The binder covered a surface of an Actinomycetes zinc finger CGNR domain-containing protein made of one helical stretch and the loops beside it. All structures here were computed, and every change in binding is a prediction rather than a measurement.

Target sequence: METAGDVTRMRIVGGNLALDFVNTRSGPPDGPPDDDILHRYDDVIAWARWIGLLTDTAAAQLRRQGQADAIAAQAAYRRALDVRDRLDELFRSVATGHTPTGRLLAAFRDDAAEALAHAEIRADDGGFRWHWADHRDLRQPLWPIVHTAATLLTTGPLDRLKGCAGCRFLFLDESKNRSRRWCSMEDCGTAAKIHRYVARRASARARTAAS

Starting binder, a 68-residue minibinder: MKPEEAVKYFEKAIKKAKSHFERLRLLREFFEVLEKSGQLEKMDEPIERMVKIFEELSSRSSRRRRRR

The two are predicted to dock like this:
């Protein structure tokens, strides 16, 4: 409970908005998830504000809408979890060298179609950008997330997409040699250092015993 | 903190932890305490035991088989 509503406790290391959204749930790399910062719709808003997807004004408007209609807020929250589950399965399949199923791709296509149906095109710095301005619809934070996922899947650097060796996080490896193995050296990388230390000490004892 | 007290404290804390990231942080802190006090080379067995506890609580199968 004490940490359940603190969305800032999950590091932002995915290198892509859609991967950062997947990473709101984590756990050991080969076990079930055991940590989730999204427990209610307000957490989705708080997280989206934290990562810079929403302005303060947009977040406040969505929060007021959700407070005014608890049934709609719960439905939007469940929708966010469903989308997160689909994105997790989609990109984890790709990261592990598998092709997502046709059923998964079709469901994702429907998510992407919904996102674009609510977008507008606005001029921006000599070009054009997709924009999701409807902060009266509780689904709004998901639309740019899903659009970013669609762009990553169809035109992004999927050869750089990896799962962390020490946890469930997904990330884009932007290192020069594509040699990054952990989402963060601070936690997962340090655990690997400790494991190597233990192995080195055990090897030294074994060599001494054999001589 | 004395090394023996640190072992007891962190073992209890890691066993009580509710998430993988909390256990990762605790394992790091345990190692740092021993490192800063110059105790790492004297504490092979407690460190190995702590790593084993960490692994058992965080994952059951594929990590142990695929370490090499």
């Amino acid at each position: 409970m004490e940490t359940a509503g603190d969305v800032t406790r999950m590091r932002i290391v995915g290198g892509n908005l859609a991967l950062d959204f997947v990473n709101t749930r984590s756990g050991p790399p080969d076990g079930p998830p055991d940590d989730d910062i999204l427990h209610r719709y307000d957490d989705v808003i708080a997280w989206a504000r934290w990562i810079g997807l929403l302005t303060d004004t947009a977040a406040a408007q969505l929060r007021r809408q959700g407070q005014a209609d608890a049934i709609a807020a719960q439905a939007a929250y469940r929708r966010a979890l469903d989308v997160r589950d689909r994105l997790d399965e989609l990109f984890r399949s790709v990261a592990t060298g598998h092709t997502p199923t046709g059923r998964l791709l079709a469901a994702f296509r429907d998510d992407a179609a919904e996102a674009l149906a609510h977008a507008e095109i606005r001029a921006d710095d000599g070009g054009f950008r997709w924009h999701w301005a409807d902060h009266r619809d509780l689904r709004q934070p998901l639309w740019p997330i899903v659009h970013t996922a669609a762009t990553l899947l169809t035109t992004g650097p999927l050869d750089r997409l990896k799962g962390c060796a020490g946890c469930r996080f997904l990330f884009l490896d932007e290192s020069k040699n594509r040699s990054r193995r952990w989402c963060s050296m601070e936690d997962c990388g340090t655990a690997a250092k400790i494991h190597r230390y233990v192995a080195r000490r055990a090897s030294a004892r074994a060599r001494t015993a054999a001589s | 903190m004395k090394p023996e007290e640190a072992v007891k404290y962190f073992e209890k804390a890691i066993k009580k932890a509710k998430s993988h990231f909390e256990r990762l942080r605790l394992l790091r802190e345990f190692f740092e305490v021993l490192e800063k006090s110059g105790q790492l080379e004297k504490m092979d067995e407690p460190i190995e035991r702590m790593v084993k506890i960490f692994e058992e609580l965080s994952s059951r199968s594929s990590r142990r088989r695929r370490r090499r």

The target's helical stretch ran from Glu186 to Arg205, with acidic residues at one end, Ile194, Tyr197 and Val198 in the middle, and arginines at the other end. The loops contributed Gly27, Pro28, Asp34, Asp35, Gly166 and Cys167. All mutations were in the binder, each mutant being built on the running best and compared with it.

## Mutant 1: E48S/F54L

Binder Glu48 had packed against target Val198 and formed a salt bridge with Arg205, while Phe54 rested on target His195. The predicted consequence of E48S/F54L for complex formation was a loss. Ser48 only grazed Val198, Leu54 kept no steady contact, and binder Arg28 lost its bridge to target Asp187. Both replacements were probably too short, though their effects were not separated.

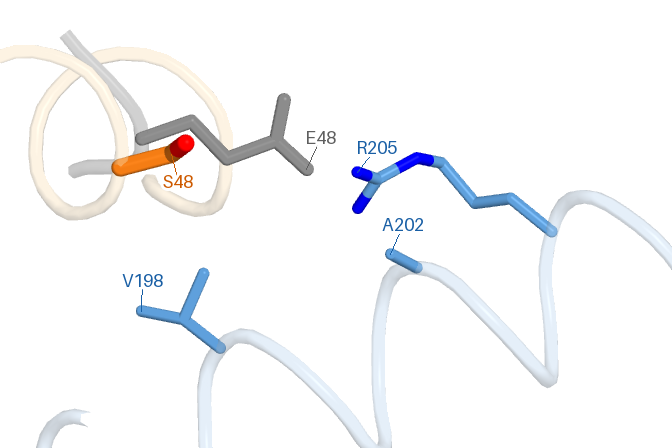
E48S near target Val198, Ala202 and Arg205, with the old side chain gray, the new one orange and target residues blue. Each close-up shows one of several predicted models, with close polar atoms joined by dashes; a bond that most other predictions lack is treated as absent in the text.

## Mutant 2: H20Y

Binder His20 had lain against target Gly27, Pro28 and Cys167, with backbone-mediated hydrogen bonds to Asp34 and Gly166. With H20Y, predicted binding appeared unaffected. Tyr20 preserved these contacts and added packing on Pro29 and Gly166, so the loops seemed to accept either polar ring.

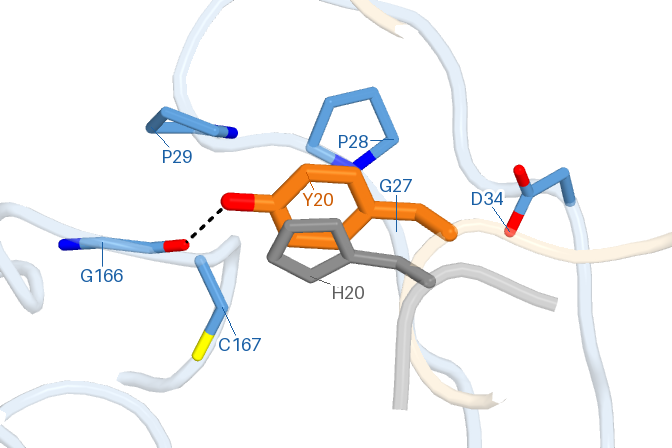
H20Y among target Gly27, Pro28, Pro29, Asp34, Gly166 and Cys167.

## Mutant 3: L24K/E41A

Binder Leu24 had touched target Cys188, and Glu41 had met target Arg201 through packing and a backbone hydrogen bond. The L24K/E41A form was predicted to perform worse than the running best. Lys24 still reached Cys188, but Ala41 kept only the hydrogen bond, and binder Phe21 left target Phe169. Either a partly buried charge or the lost packing could have been responsible.

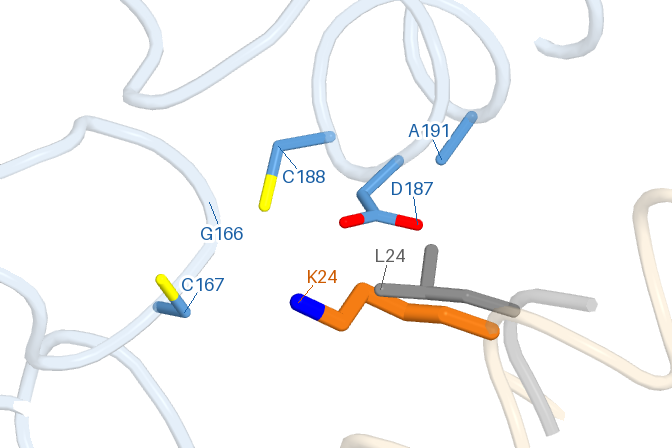
L24K near target Cys167, Asp187, Cys188 and Ala191.

## Mutant 4: F54Y

F54Y added a hydroxyl to the binder ring resting on target His195. The modelled grip stayed as it was. Tyr54 merely brushed Ala191 and His195, suggesting that close packing here mattered little.

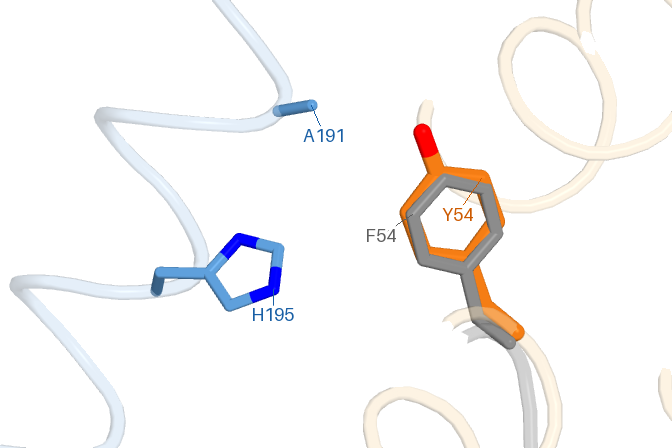
F54Y beside target Ala191 and His195.

## Mutant 5: F31W

Phe31, on the binder's second helix, had packed against target Ile194 and Tyr197. For complex formation, F31W meant a predicted gain. Trp31 kept both partners and reached Lys193, while binder Leu27 picked up target Ala191. The larger ring probably covered more of this greasy patch, including the lysine's hydrocarbon stem. F31W was carried forward.

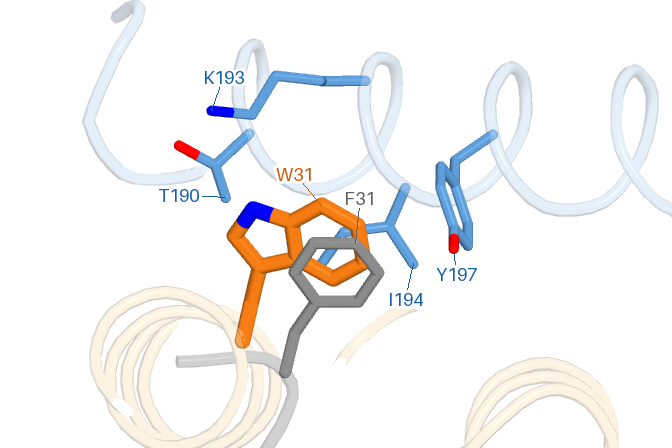
F31W against target Thr190, Lys193, Ile194 and Tyr197.

## Mutant 6: L40S/E48L

Binder Leu40 had hydrogen-bonded through its backbone to target Tyr197, and Glu48 had engaged Val198 and Arg205. In the presence of L40S/E48L, computed binding appeared greatly diminished. Ser40 hardly met Tyr197, and Leu48 retained Val198 but could not form the salt bridge. Binder Trp31 and Phe54 also lost packing, hinting at a wider shift that either mutation might have caused.

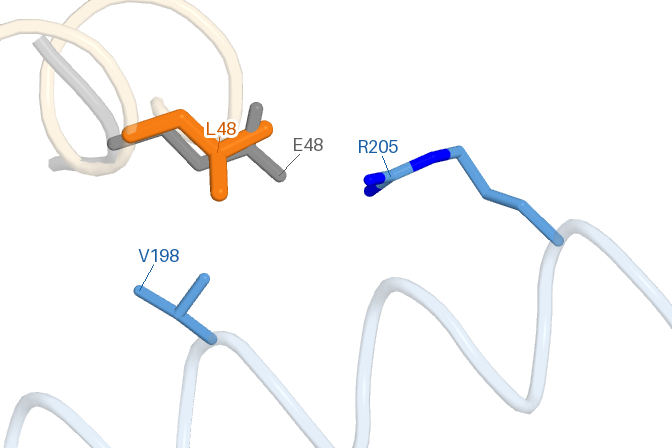
E48L near target Val198 and Arg205.

## Mutant 7: S19K

Ser19, in a binder loop, had packed against and hydrogen-bonded to target Asp35. The S19K form was predicted to perform on a par with the running best. Lys19 made a salt bridge with Asp35 but approached target Arg9, so attraction and repulsion may have cancelled.

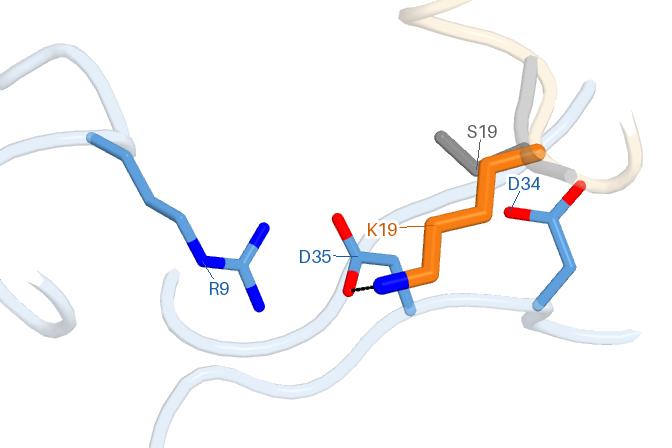
S19K near target Arg9, Asp34 and Asp35.

## Mutant 8: L24M/L40M

L24M/L40M replaced binder Leu24, by then touching target Asp187 and Cys188, and Leu40, whose backbone bonded to Tyr197. The predicted grip loosened sharply. Met24 kept only Cys188, and Met40 packed on Tyr197 without the hydrogen bond. Greasiness alone was apparently insufficient, and leucine's branched shape may have mattered at one or both positions.

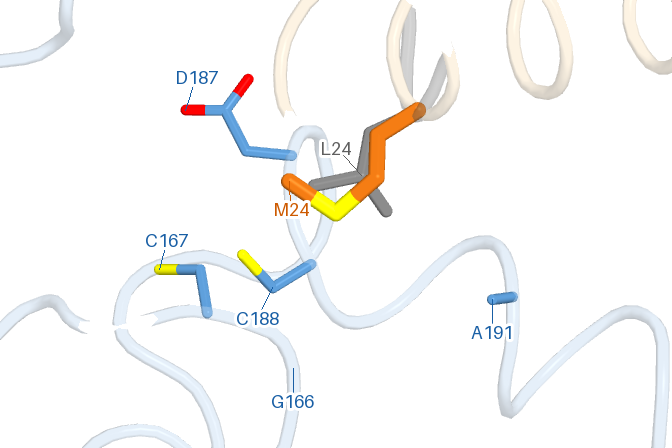
L24M near target Cys167, Asp187, Cys188 and Ala191.

## Mutant 9: L40K/R65Q

Binder Leu40 had bonded to target Tyr197, and Arg65, in the binder's last helix, had touched target Pro32. The computed consequence of L40K/R65Q was a large loss. The mutant could not be placed reliably on the target, so no new contacts could be read. A charge at position 40 may have disturbed the binder's own packing.

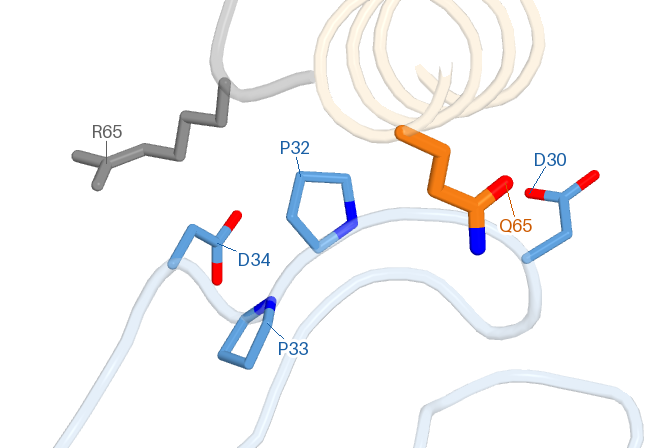
R65Q, laid onto the earlier design's pose, near target Asp30, Pro32, Pro33 and Asp34.

## Mutant 10: R65S

R65S shortened the binder arginine lying on target Pro32. Modelled binding appeared unchanged. Ser65 still touched Pro32. The arginine thus seemed dispensable, which cast suspicion on L40K in the previous mutant, although glutamine was never tested alone.

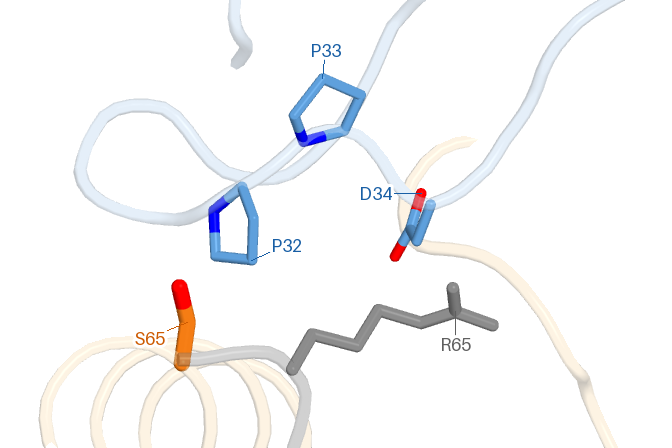
R65S beside target Pro32, Pro33 and Asp34.

## Mutant 11: R28Y

Binder Arg28 had formed a salt bridge with target Asp187, hydrogen-bonded to the Glu186 backbone and packed on Glu186 and Thr190, while lying close to the like charge of Arg11. The R28Y form was predicted to perform far worse than the running best. No trustworthy bound arrangement emerged, leaving the cause uncertain. A bulky, rigid ring may not have fitted against the target helix.

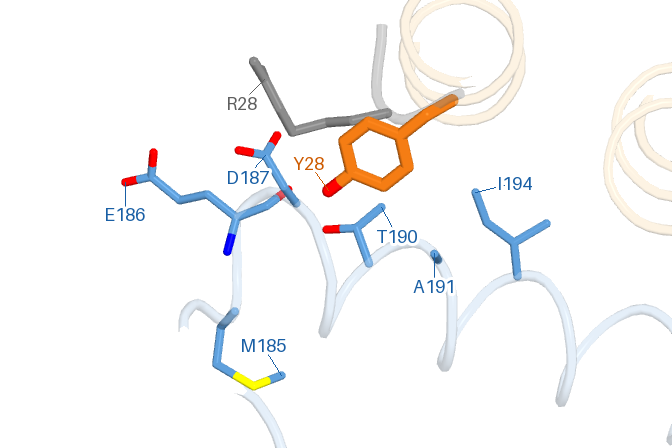
R28Y, laid onto the earlier design's pose, near target Glu186, Asp187, Thr190 and Ala191.

## Mutant 12: E41Q

E41Q removed the charge from binder Glu41, which had packed on target Arg201 and bonded to it through the backbone. The computed grip held steady. Gln41 kept both interactions, neither of which seemed to need a negative charge.

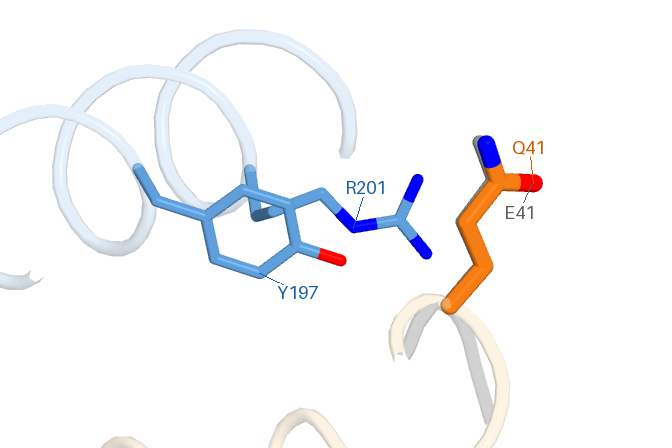
E41Q beside target Tyr197 and Arg201.

## Mutant 13: L27F/E41H

Binder Leu27 had sat on target Ala191 and Ile194, and Glu41 on Arg201. L27F/E41H brought a predicted loss in complex formation. Phe27 additionally reached His195, but His41 stopped packing on Arg201. Binder Arg28 lost its bond to target Glu186, and Trp31 left target Lys193. The ring at position 27 may have crowded its neighbours, but E41H could also have contributed.

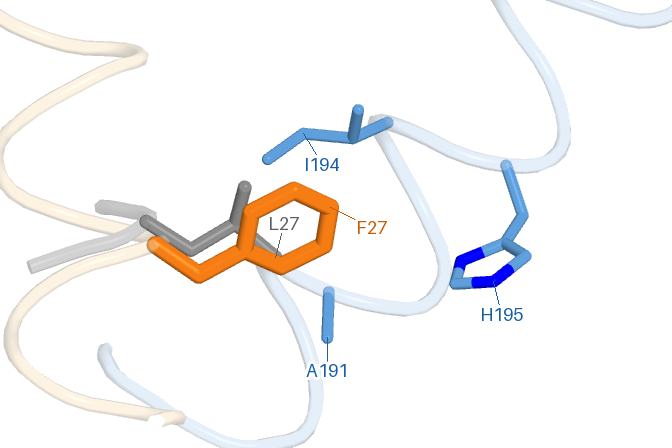
L27F against target Ala191, Ile194 and His195.

## Mutant 14: F21P

In the running best, binder Phe21 had only skimmed target Arg9, Asp35 and Asp187. With F21P, predicted binding appeared much the same. Pro21 packed on Asp35. The ring had probably contributed little, and proline is often tolerated in a helix's first turn, where this residue sat.

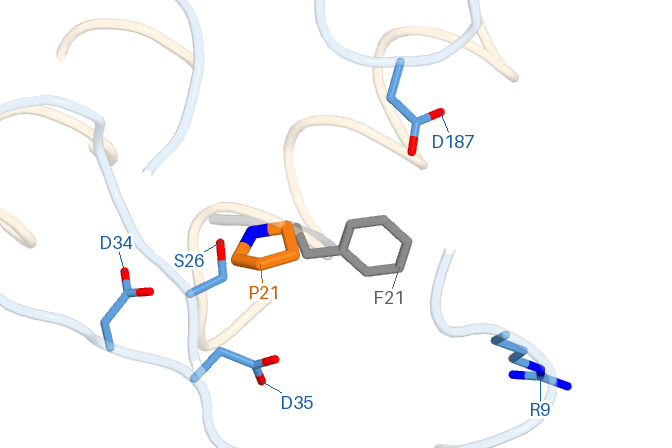
F21P near target Arg9, Asp34, Asp35 and Asp187.

## Mutant 15: W31Y

Binder Trp31 had spanned target Lys193, Ile194 and Tyr197. The W31Y form was predicted to perform worse than the running best. Like the original phenylalanine, Tyr31 reached only Ile194 and Tyr197, and binder Leu27 lost target Ala191. This supported the idea that the patch favored tryptophan's broader ring.

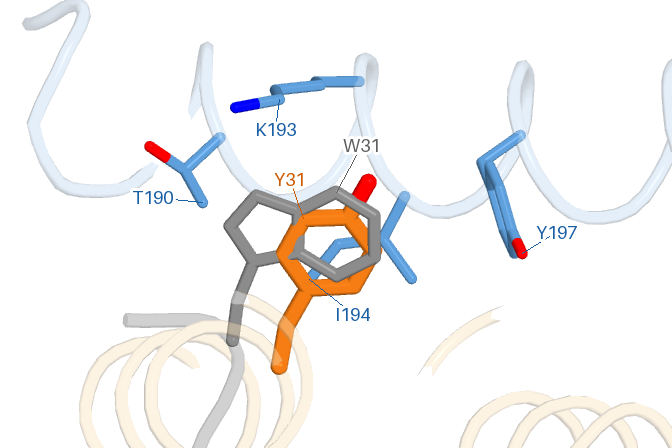
W31Y against target Thr190, Lys193, Ile194 and Tyr197.

## Mutant 16: H20Y/R28V

H20Y/R28V altered binder His20, among the target's loops, and Arg28, which had bridged to target Asp187 while lying near Arg11. The modelled grip tightened. Tyr20 again added packing on Pro29 and Gly166, and Val28 packed on Thr190 and Ala191. Binder Leu24 gained target Ala191, and Asp44 hydrogen-bonded to target Tyr197.

H20Y alone had made no difference before Trp31 was introduced, so R28V was the likelier contributor, though it was not isolated. A compact side chain may have fitted where tyrosine could not, while removing the repulsion from Arg11. Both mutations were carried forward.

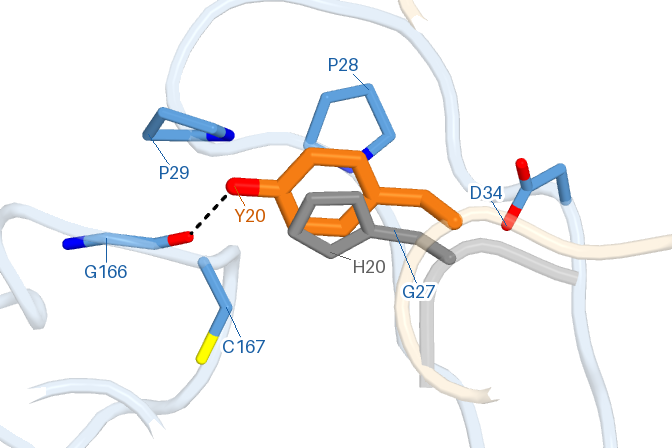
H20Y among target Gly27, Pro28, Pro29, Asp34, Gly166 and Cys167.

## Mutant 17: F10Y/S61N

Neither binder Phe10 nor Ser61 had touched the target steadily. F10Y/S61N made no predicted difference to complex formation. Tyr10 still lacked a steady contact, while Asn61 hydrogen-bonded to target Asp34, a bond perhaps too exposed to water to add much.

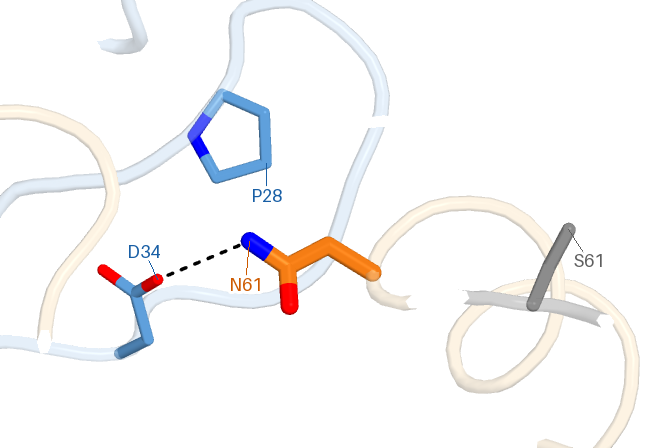
S61N, with the old binder laid onto the new pose, near target Pro28 and Asp34.

## The resulting design

The overall best was mutant 16, carrying H20Y/R28V/F31W. Its interface was modelled with confidence, and it was predicted to bind far better than the starting design.

Final sequence: MKPEEAVKYFEKAIKKAKSYFERLRLLVEFWEVLEKSGQLEKMDEPIERMVKIFEELSSRSSRRRRRR

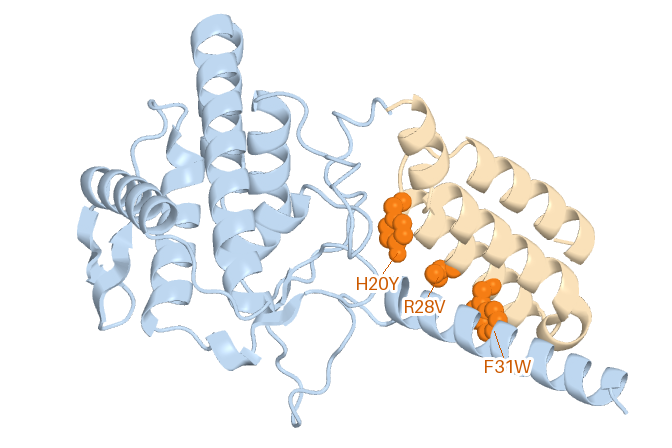
The final complex, with the target pale blue, the binder pale orange and the side chains that differ from the start as orange spheres.

## What the target wanted

The predictions favored a largely hydrophobic binder face along the target helix. The clearest preference was for tryptophan at binder position 31, across target Lys193, Ile194 and Tyr197, over phenylalanine or tyrosine. Beside it, they favored compact Val28, at least alongside Tyr20, and the retention of Leu24 and Leu27, together covering the target from Asp187 to Ile194. Either histidine or tyrosine at position 20 suited the loops.

On the binder's third helix, Asp44 and Glu48 paired with the target's arginines (Arg201 and Arg205), and Val51, Phe54 and Glu55 met target His195. Of these, Asp44, Val51 and Glu55 were never varied. Both mutants that removed Glu48 fared worse and all that replaced Leu40 fared far worse, although each carried a second mutation.

The predictions therefore argued for keeping Leu40 and Glu48, and for avoiding tyrosine at position 28 and, more tentatively, lysine or methionine at 24 and phenylalanine at 27. The substitutions tried at binder positions 19, 21 and 61, and serine at 65, brought no predicted benefit.